User: The target is a bacterial HPt domain-containing protein: MNFKESAENLGLEEDEYLELIDLFVEVGKTDLDKLQSGIDDENAEEVAKAAHSLKGASGNLGLMEFFQIAKKIEEKGRNGQLEGTAEATRALKERLKAVAEFSRSA

The starting binder is a nanobody: QVQLQESGGGLVQAGGSLRLSCAGSGRIPDDDYMAWFRQAPGKEREFVSSILWSDGSTVYRDSVKGRFTIARDNAANAVYLQMNSLKPEDTAVYYCAAINLASPTSYWGQGTQVTVSS

A model of the two together, with the target as the first chain:
């Protein structure tokens, strides 16, 4: 959300932070595809695994709204309770798109 | 701290091939991504491809899928980008990067010029 503040909290210059965001966006697209596939296949283990990766990366980069959604999806996958995960995954896709668009305007 | 050096750039005709190399000065951490980015004059740097050092999993920019292949050589601490069916739009300076999303850190090479003539 606020890349300048997130970079400062990590002790990074803003351009250094944006370098990390560029990779996060591209790797995150692949993890979201895996997450969607897990939901489509009703494979709760795959859902939890993909969400775990998204949660870890977003948390390390201070993308807290993204992190919270990924965390909820991971918990649902671990419990075998996939209701609502499709909607949450759409929210993550919209958030990732917003992160990508914001990094290009910065 | 790993230092990165790119090589293999040059001038090639459209439809041709080039292989870029990126050598690390030391051991690359298992949780690093090795990545290629490129930047054409007057344009923003853009992602090309990445490989996760630990398991070799790859990601590609859509416009290079099927034409470019990233590969690693763990023993040599090196990553390669095989570029086939090159187009004038692939003309750019190509940068190698070691990126860790957990630390988080990034390290970049100096870049190597790729020029594709029509």
């Amino acid at each position: 959300m606020n890349f300048k503040e997130s970079a400062e909290n990590l002790g990074l210059e803003e351009d250094e932070y944006l370098e990390l965001i560029d990779l996060f966006v591209e790797v995150g697209k692949t993890d979201l595809d895996k997450l969607q596939s897990g939901i489509d296949d009703e494979n709760a283990e795959e859902v939890a695994k993909a969400a775990h990766s998204l949660k870890g990366a977003s948390g390390n980069l201070g993308l807290m709204e993204f992190f919270q959604i990924a965390k909820k999806i991971e918990e649902k996958g671990r419990n075998g309770q996939l209701e609502g995960t499709a909607e949450a995954t759409r929210a993550l896709k919209e958030r990732l798109k917003a992160v990508a668009e914001f990094s290009r305007s910065a | 701290q790993v230092q990165l050096q790119e090589s293999g750039g040059g001038l090639v005709q459209a439809g041709g091939s080039l292989r870029l190399s990126c050598a690390g000065s030391g051991r690359i951490p298992d949780d690093d991504y090795m990545a290629w980015f490129r930047q054409a004059p007057g344009k923003e740097r853009e992602f090309v491809s990445s490989i996760l050092w630990s398991d070799g999993s790859t990601v590609y920019r859509d416009s290079v899928k099927g034409r470019f292949t990233i590969a690693r050589d763990n023993a040599a601490n090196a990553v390669y980008l095989q570029m086939n069916s090159l187009k004038p739009e692939d003309t750019a300076v190509y940068y190698c990067a070691a990126i860790n999303l957990a630390s988080p850190t990034s390290y970049w090479g100096q870049g190597t010029q790729v020029t594709v003539s029509s």

Where do they meet?

Advisor: On a mostly helical target surface where leucines lie beside acidic residues. All structures and binding outcomes here are computed, not measured. Numbering is sequential along each chain, without an antibody scheme.

The binder's CDR3 loop sets Ile99, Leu101 and Pro104 against a patch formed by target Leu10, Leu20, Leu23 and Leu61. Tyr33 in CDR1 covers target Leu23 and Val27, while framework Arg45 forms a salt bridge with target Glu19. Each round mutates the best design so far, called the parent.

User: Relative to the parent, is Y33G predicted to bind tighter or looser?

Advisor: Far looser, with no reliable pose. Glycine removes the ring that lies on target Leu23 and Val27, probably leaving their nonpolar surfaces uncovered.

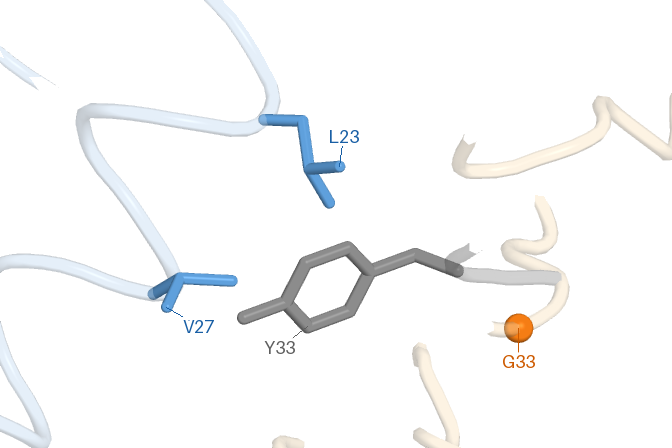
Y33G laid onto the parent's pose, with the old side chain gray, the new residue orange and target Leu23 and Val27 blue. In every panel, a dashed line is a polar contact in that particular model; the text goes by what most predictions agree on, which may be fewer bonds.

User: Is modelled binding preserved, improved or reduced following L101P?

Advisor: Sharply reduced. Binder Leu101 rests against target Leu20 and Leu23, whereas the proline variant cannot be placed confidently. Proline has less reach and restricts the backbone, and either could disturb CDR3's fit.

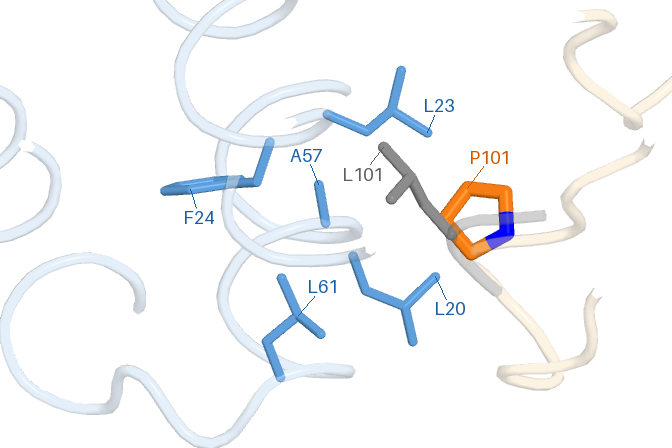
L101P with target Leu20, Leu23, Phe24, Ala57 and Leu61.

User: Does L101K push predicted affinity up or down?

Advisor: Far down. Lysine's backbone hydrogen-bonds to target Asn60, but the leucine packing disappears, and binder Pro104 loses target Leu20 and Leu61. New framework contacts do not compensate. A charge seems ill suited to this greasy patch.

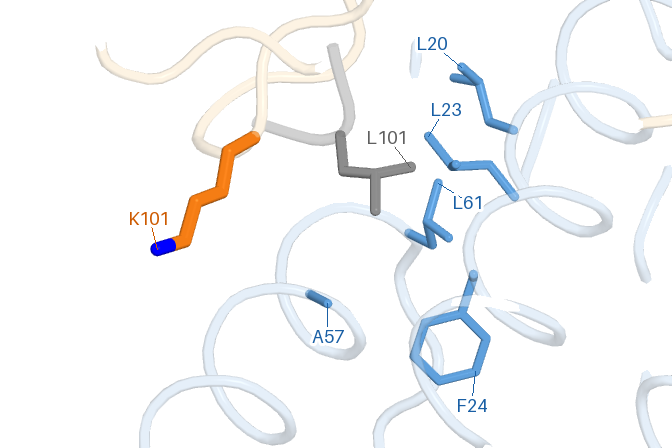
L101K with target Leu20, Leu23, Phe24, Ala57 and Leu61.

User: Rate P104Y for predicted binding: helps, hurts or neutral?

Advisor: It hurts badly. In CDR3, tyrosine keeps proline's contacts with target Leu10 and Leu20, trades Leu61 for Leu12 and Asn60, and hydrogen-bonds to the Asn60 backbone. These contacts do not explain the loss, though the ring may be too bulky.

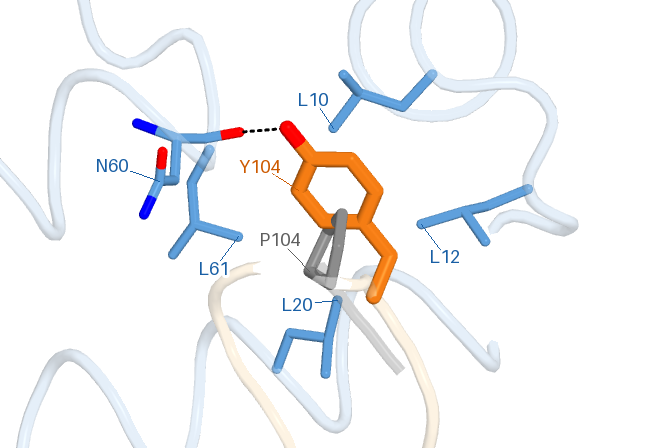
P104Y with target Leu10, Leu12, Leu20, Asn60 and Leu61.

User: Claim: I99M and the parent are predicted to bind about equally. True or false?

Advisor: False; the variant is predicted to bind better and becomes the parent. Isoleucine packs only against target Leu23, while methionine also reaches Glu19 and Leu20. Its longer, flexible chain probably follows the helix surface more closely.

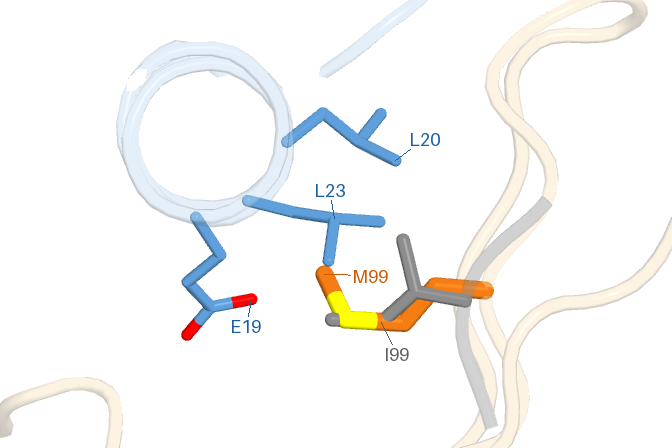
I99M with target Glu19, Leu20 and Leu23.

User: Is S106H a tighter or a looser binder in the predictions?

Advisor: Looser. The parent's Ser106, in CDR3, only grazes target Glu19 and Leu20. Histidine leans on target Glu16 and Leu20 and hydrogen-bonds to the Glu16 backbone, so perhaps accommodating the ring costs more than those contacts return.

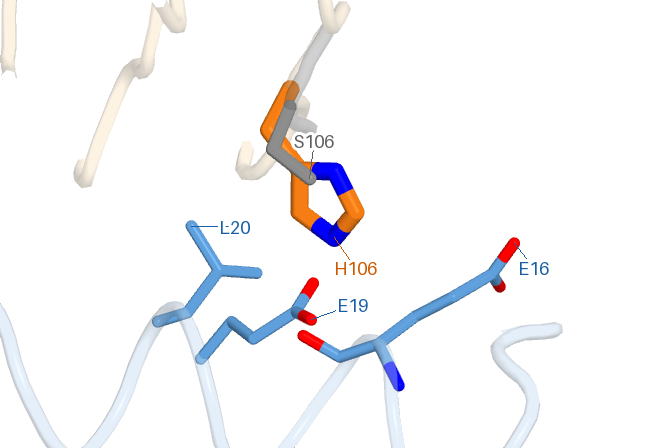
S106H with target Glu16, Glu19 and Leu20.

User: Following A102S+T105H, is computed binding preserved, improved or reduced?

Advisor: Improved, and both CDR3 mutations carry forward. Position 102 goes from brushing target Asn60 to bonding with it through the binder's backbone. His105, like threonine, stays peripheral, skimming target Leu20 and now Glu16. Binder Ser106 also gains hydrogen bonds to that glutamate. The loop may sit better, but neither mutation can be credited alone.

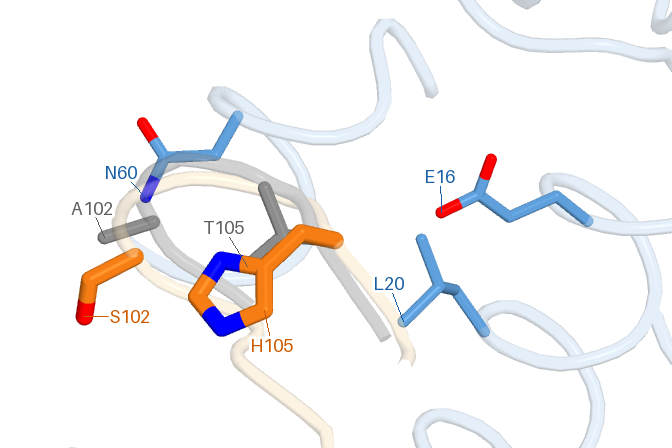
A102S+T105H with target Glu16, Leu20 and Asn60.

User: In your view, does P104Y+S106H move expected affinity up or down?

Advisor: Steeply down. Tyr104 again reaches target Leu12 and gives up Leu61. His106 exchanges serine's hydrogen bonds to target Glu16 for packing there and a bond to Glu19, while binder Leu101 loses target Ala57. Each mutation also lowers predicted binding alone in an earlier parent, and together they may crowd the loop.

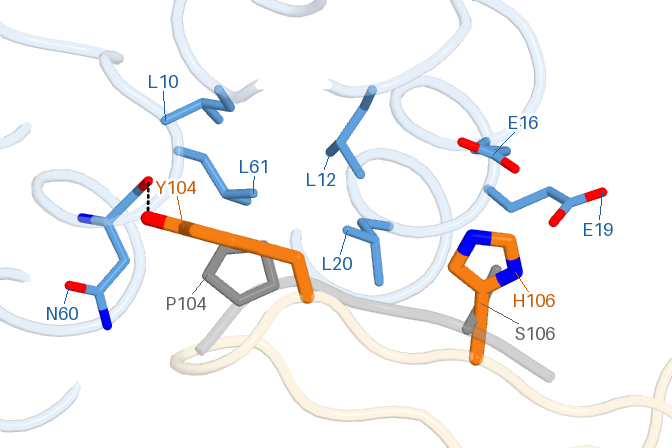
P104Y+S106H with target Leu10, Leu12, Glu16, Glu19, Leu20, Asn60 and Leu61.

User: Does M99Y help or hurt modelled binding, or is it neutral?

Advisor: It hurts greatly. Tyrosine keeps target Leu23 but abandons Glu19 and Leu20 for Val27, and binder Tyr33 loses its contact with target Leu23. The new ring seems to intrude on its neighbour's space.

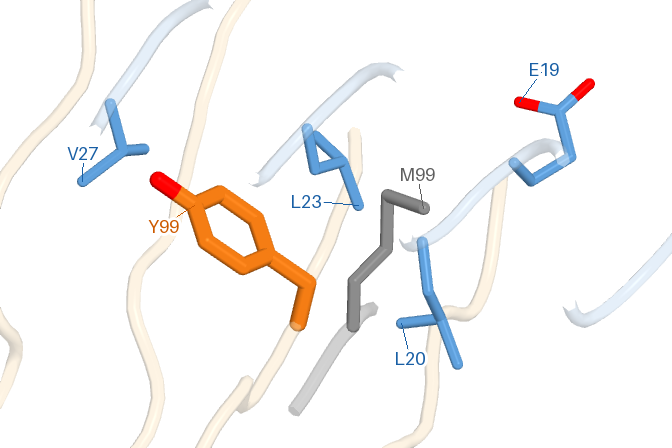
M99Y with target Glu19, Leu20, Leu23 and Val27.

User: True or false: S102L and the parent have about equal predicted affinity.

Advisor: True, so the parent stays. Both residues bond to target Asn60 through their backbone, which may be why the side chain matters little. Binder Leu101 loses its own backbone bond to that asparagine without evident cost.

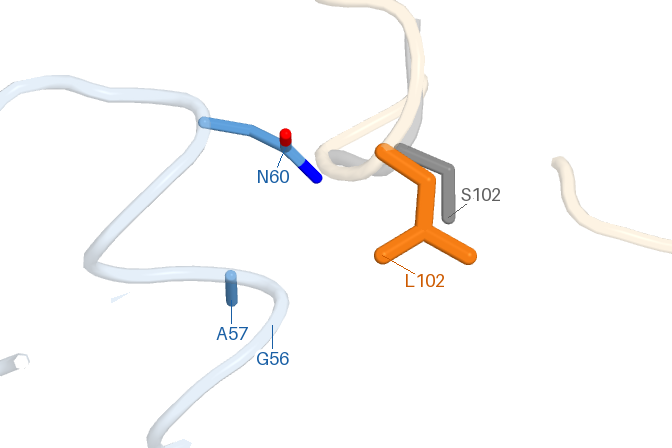
S102L with target Gly56, Ala57 and Asn60.

User: Is M99W expected to bind tighter or looser than the parent?

Advisor: Much looser, and no trustworthy pose emerges. Tryptophan is hydrophobic too, but its rigid double ring probably cannot fit where methionine lies along target Glu19, Leu20 and Leu23.

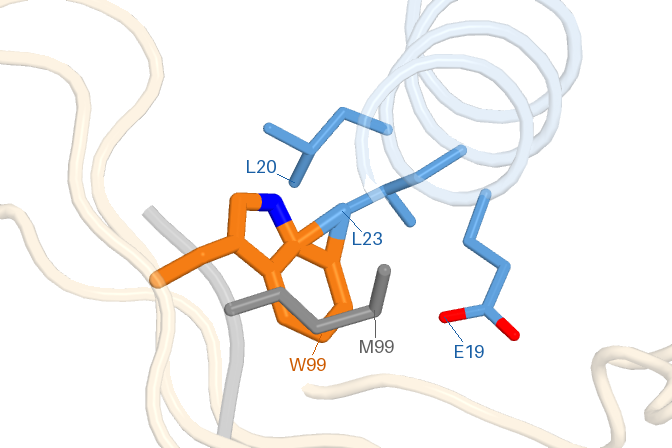
M99W with target Glu19, Leu20 and Leu23.

User: Does S106Y preserve, improve or reduce predicted binding?

Advisor: It reduces it severely. Serine's hydrogen bonds to target Glu16 vanish, and the binder adopts a different pose, with tyrosine against target Leu10 and Leu12 and bonded to the Leu10 and Asn60 backbones. As with histidine, a ring seems hard to accommodate in the original arrangement.

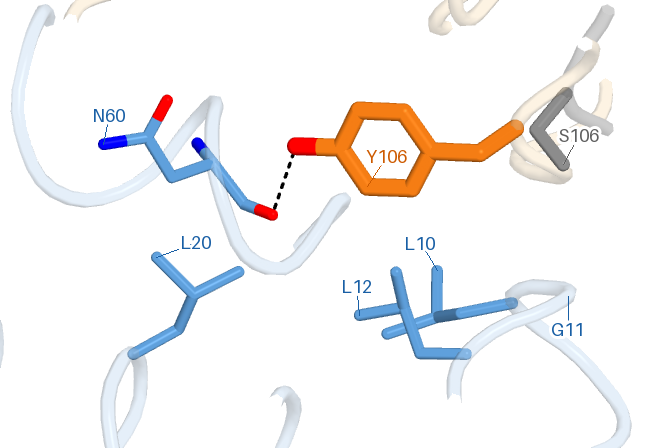
S106Y with target Leu10, Gly11, Leu12, Leu20 and Asn60, the parent laid onto the new pose.

User: Which way does Y33L+S102A push computed affinity?

Advisor: Far down, leaving no dependable pose. In the parent, Tyr33 covers target Leu23 and Val27, and Ser102's backbone bonds to target Asn60. Since position 102 tolerates other side chains, the lost ring is the likelier cause, though this round does not isolate it.

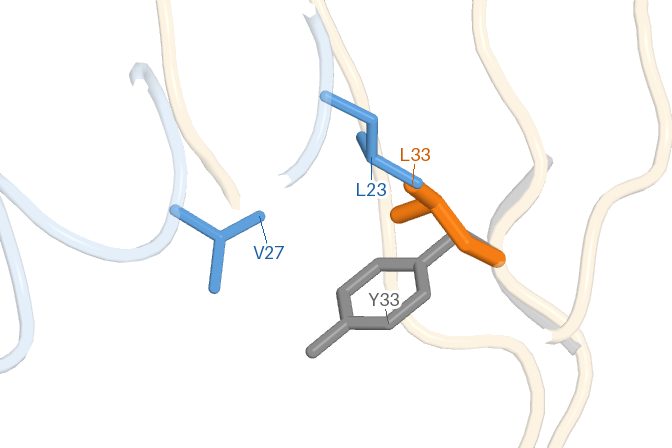
Y33L laid onto the parent's pose, with target Leu23 and Val27.

User: Rate Y33V for expected binding: helps, hurts or neutral?

Advisor: It hurts heavily, and the binder's placement becomes uncertain. Valine is nonpolar but short and branched, and presumably cannot span target Leu23 and Val27 as tyrosine does.

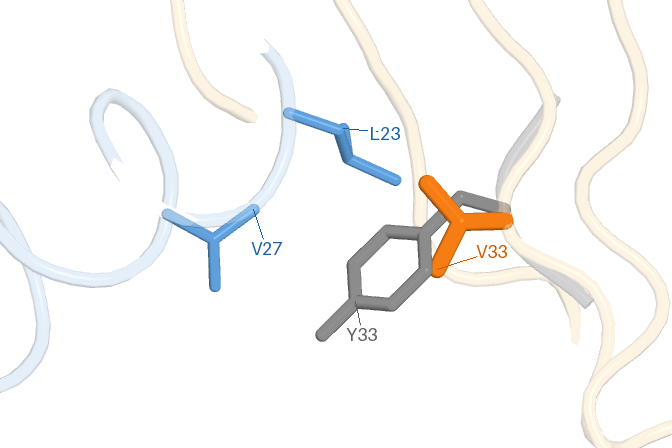
Y33V laid onto the parent's pose, with target Leu23 and Val27.

User: Claim: H105L roughly matches the parent in modelled binding. True or false?

Advisor: True, and His105 stays. Histidine only skims target Glu16 and Leu20, and leucine just the latter. Binder Ser106 loses its hydrogen bonds to target Glu16, which suggests they are dispensable.

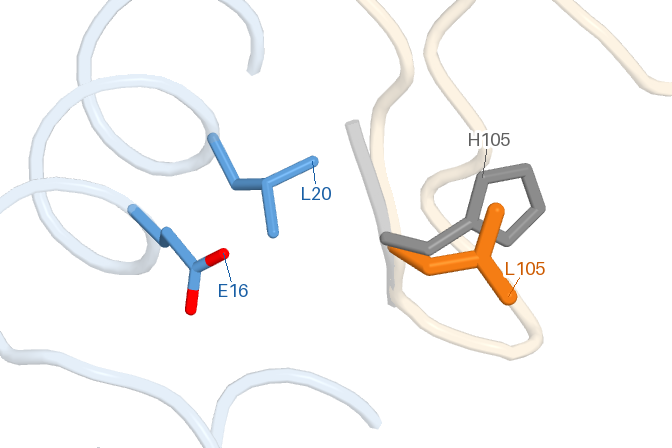
H105L with target Glu16 and Leu20.

User: Is Y33H+H105T predicted to be tighter or looser?

Advisor: Neither; predicted affinity is about the same, and the parent stands. His33 retains tyrosine's packing on target Leu23 and Val27, suggesting another flat ring can serve. Restoring Thr105 leaves only a glancing contact with target Leu20, and binder Ser106 again loses its bonds to target Glu16.

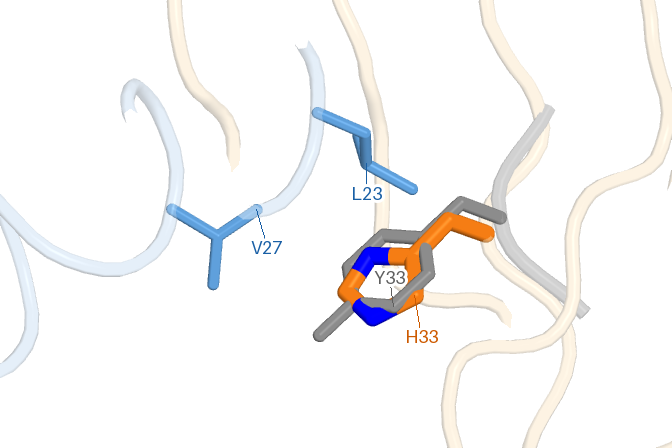
Y33H with target Leu23 and Val27.

User: Is expected binding preserved, improved or reduced following Y33K?

Advisor: Greatly reduced. Lysine still lies against target Leu23 and Val27, although binder Leu101 loses target Ala57. The contacts explain little; a flexible, charged chain may be a poor substitute for a ring on this nonpolar surface.

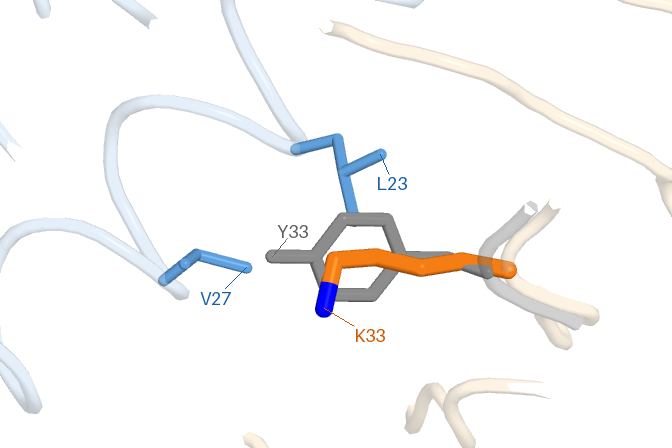
Y33K with target Leu23 and Val27.

User: Does P104V send predicted affinity up or down?

Advisor: Up, making this variant the parent. Proline contacts target Leu10, Asn60 and Leu61, while valine keeps only Asn60. Binder Phe37 gains packing on target Glu19, but binder Leu101 loses target Leu20, and hydrogen bonds to target Glu16 and Glu19 go too. The contacts do not account for the gain; possibly valine frees the backbone while staying compact.

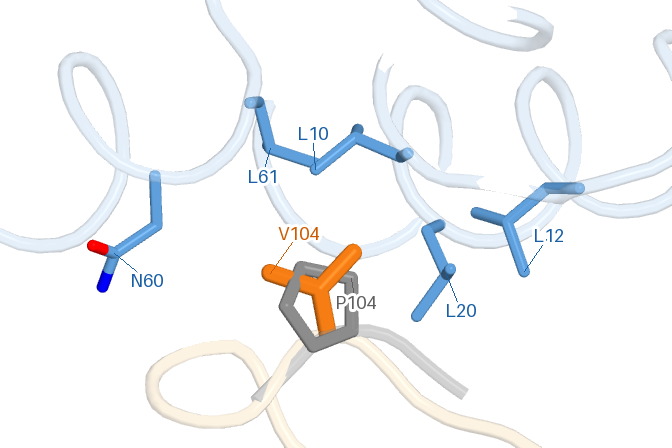
P104V with target Leu10, Leu12, Leu20, Asn60 and Leu61.

User: For computed binding, is Y33I+S106N helpful, harmful or neutral?

Advisor: Very harmful, with no convincing pose. The parent's Tyr33 rests on target Leu23 and Val27, while its Ser106 now only brushes target Glu16 and Leu20. The result fits the other losses of a ring at position 33, but asparagine may contribute.

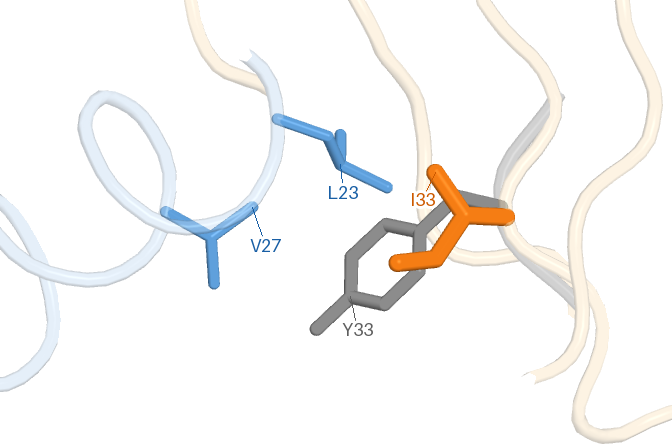
Y33I laid onto the parent's pose, with target Leu23 and Val27.

User: Which design is best overall?

Advisor: The one carrying I99M+A102S+P104V+T105H, predicted to bind far better than the start, with a confidently modelled interface: QVQLQESGGGLVQAGGSLRLSCAGSGRIPDDDYMAWFRQAPGKEREFVSSILWSDGSTVYRDSVKGRFTIARDNAANAVYLQMNSLKPEDTAVYYCAAMNLSSVHSYWGQGTQVTVSS

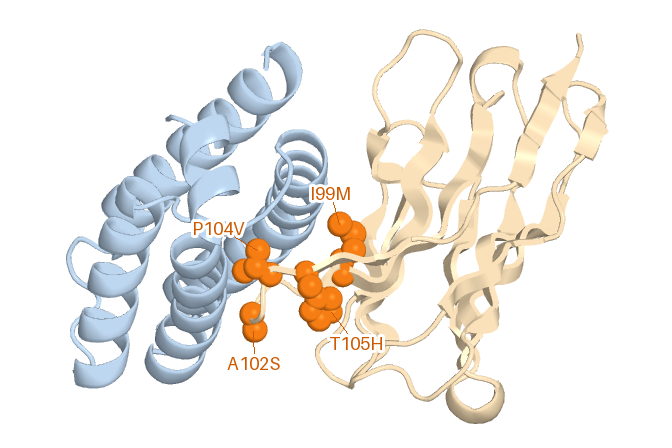
The whole final complex, with the target pale blue, the binder pale orange and the side chains that differ from the start as orange spheres.

User: What does this target want from a binder?

Advisor: The predictions favor close, nonpolar coverage around target Leu23, carried by binder positions 33, 99 and 101. At 33 they favor an aromatic ring: tyrosine, or apparently histidine, which is tested only alongside another mutation. At 99, flexible methionine does best, reaching target Glu19, Leu20 and Leu23. At 101, leucine far outperforms both alternatives tried.

Nearby, they favor compact residues, valine at 104 and serine at 106. Positions 102 and 105 are more tolerant, plausibly because the first meets target Asn60 through its backbone and the second hardly reaches the target. Binder Phe37, Arg45, Phe47, Val59 and Trp108 line the target helix from Glu19 to Val27, but their preferences are untested.

The predictions argue against glycine or aliphatic chains at 33, lysine at 33 or 101, proline at 101, and aromatic rings at 99, 104 or 106. Extra contacts alone are a poor guide here, since bulky side chains can add them while predicted binding falls.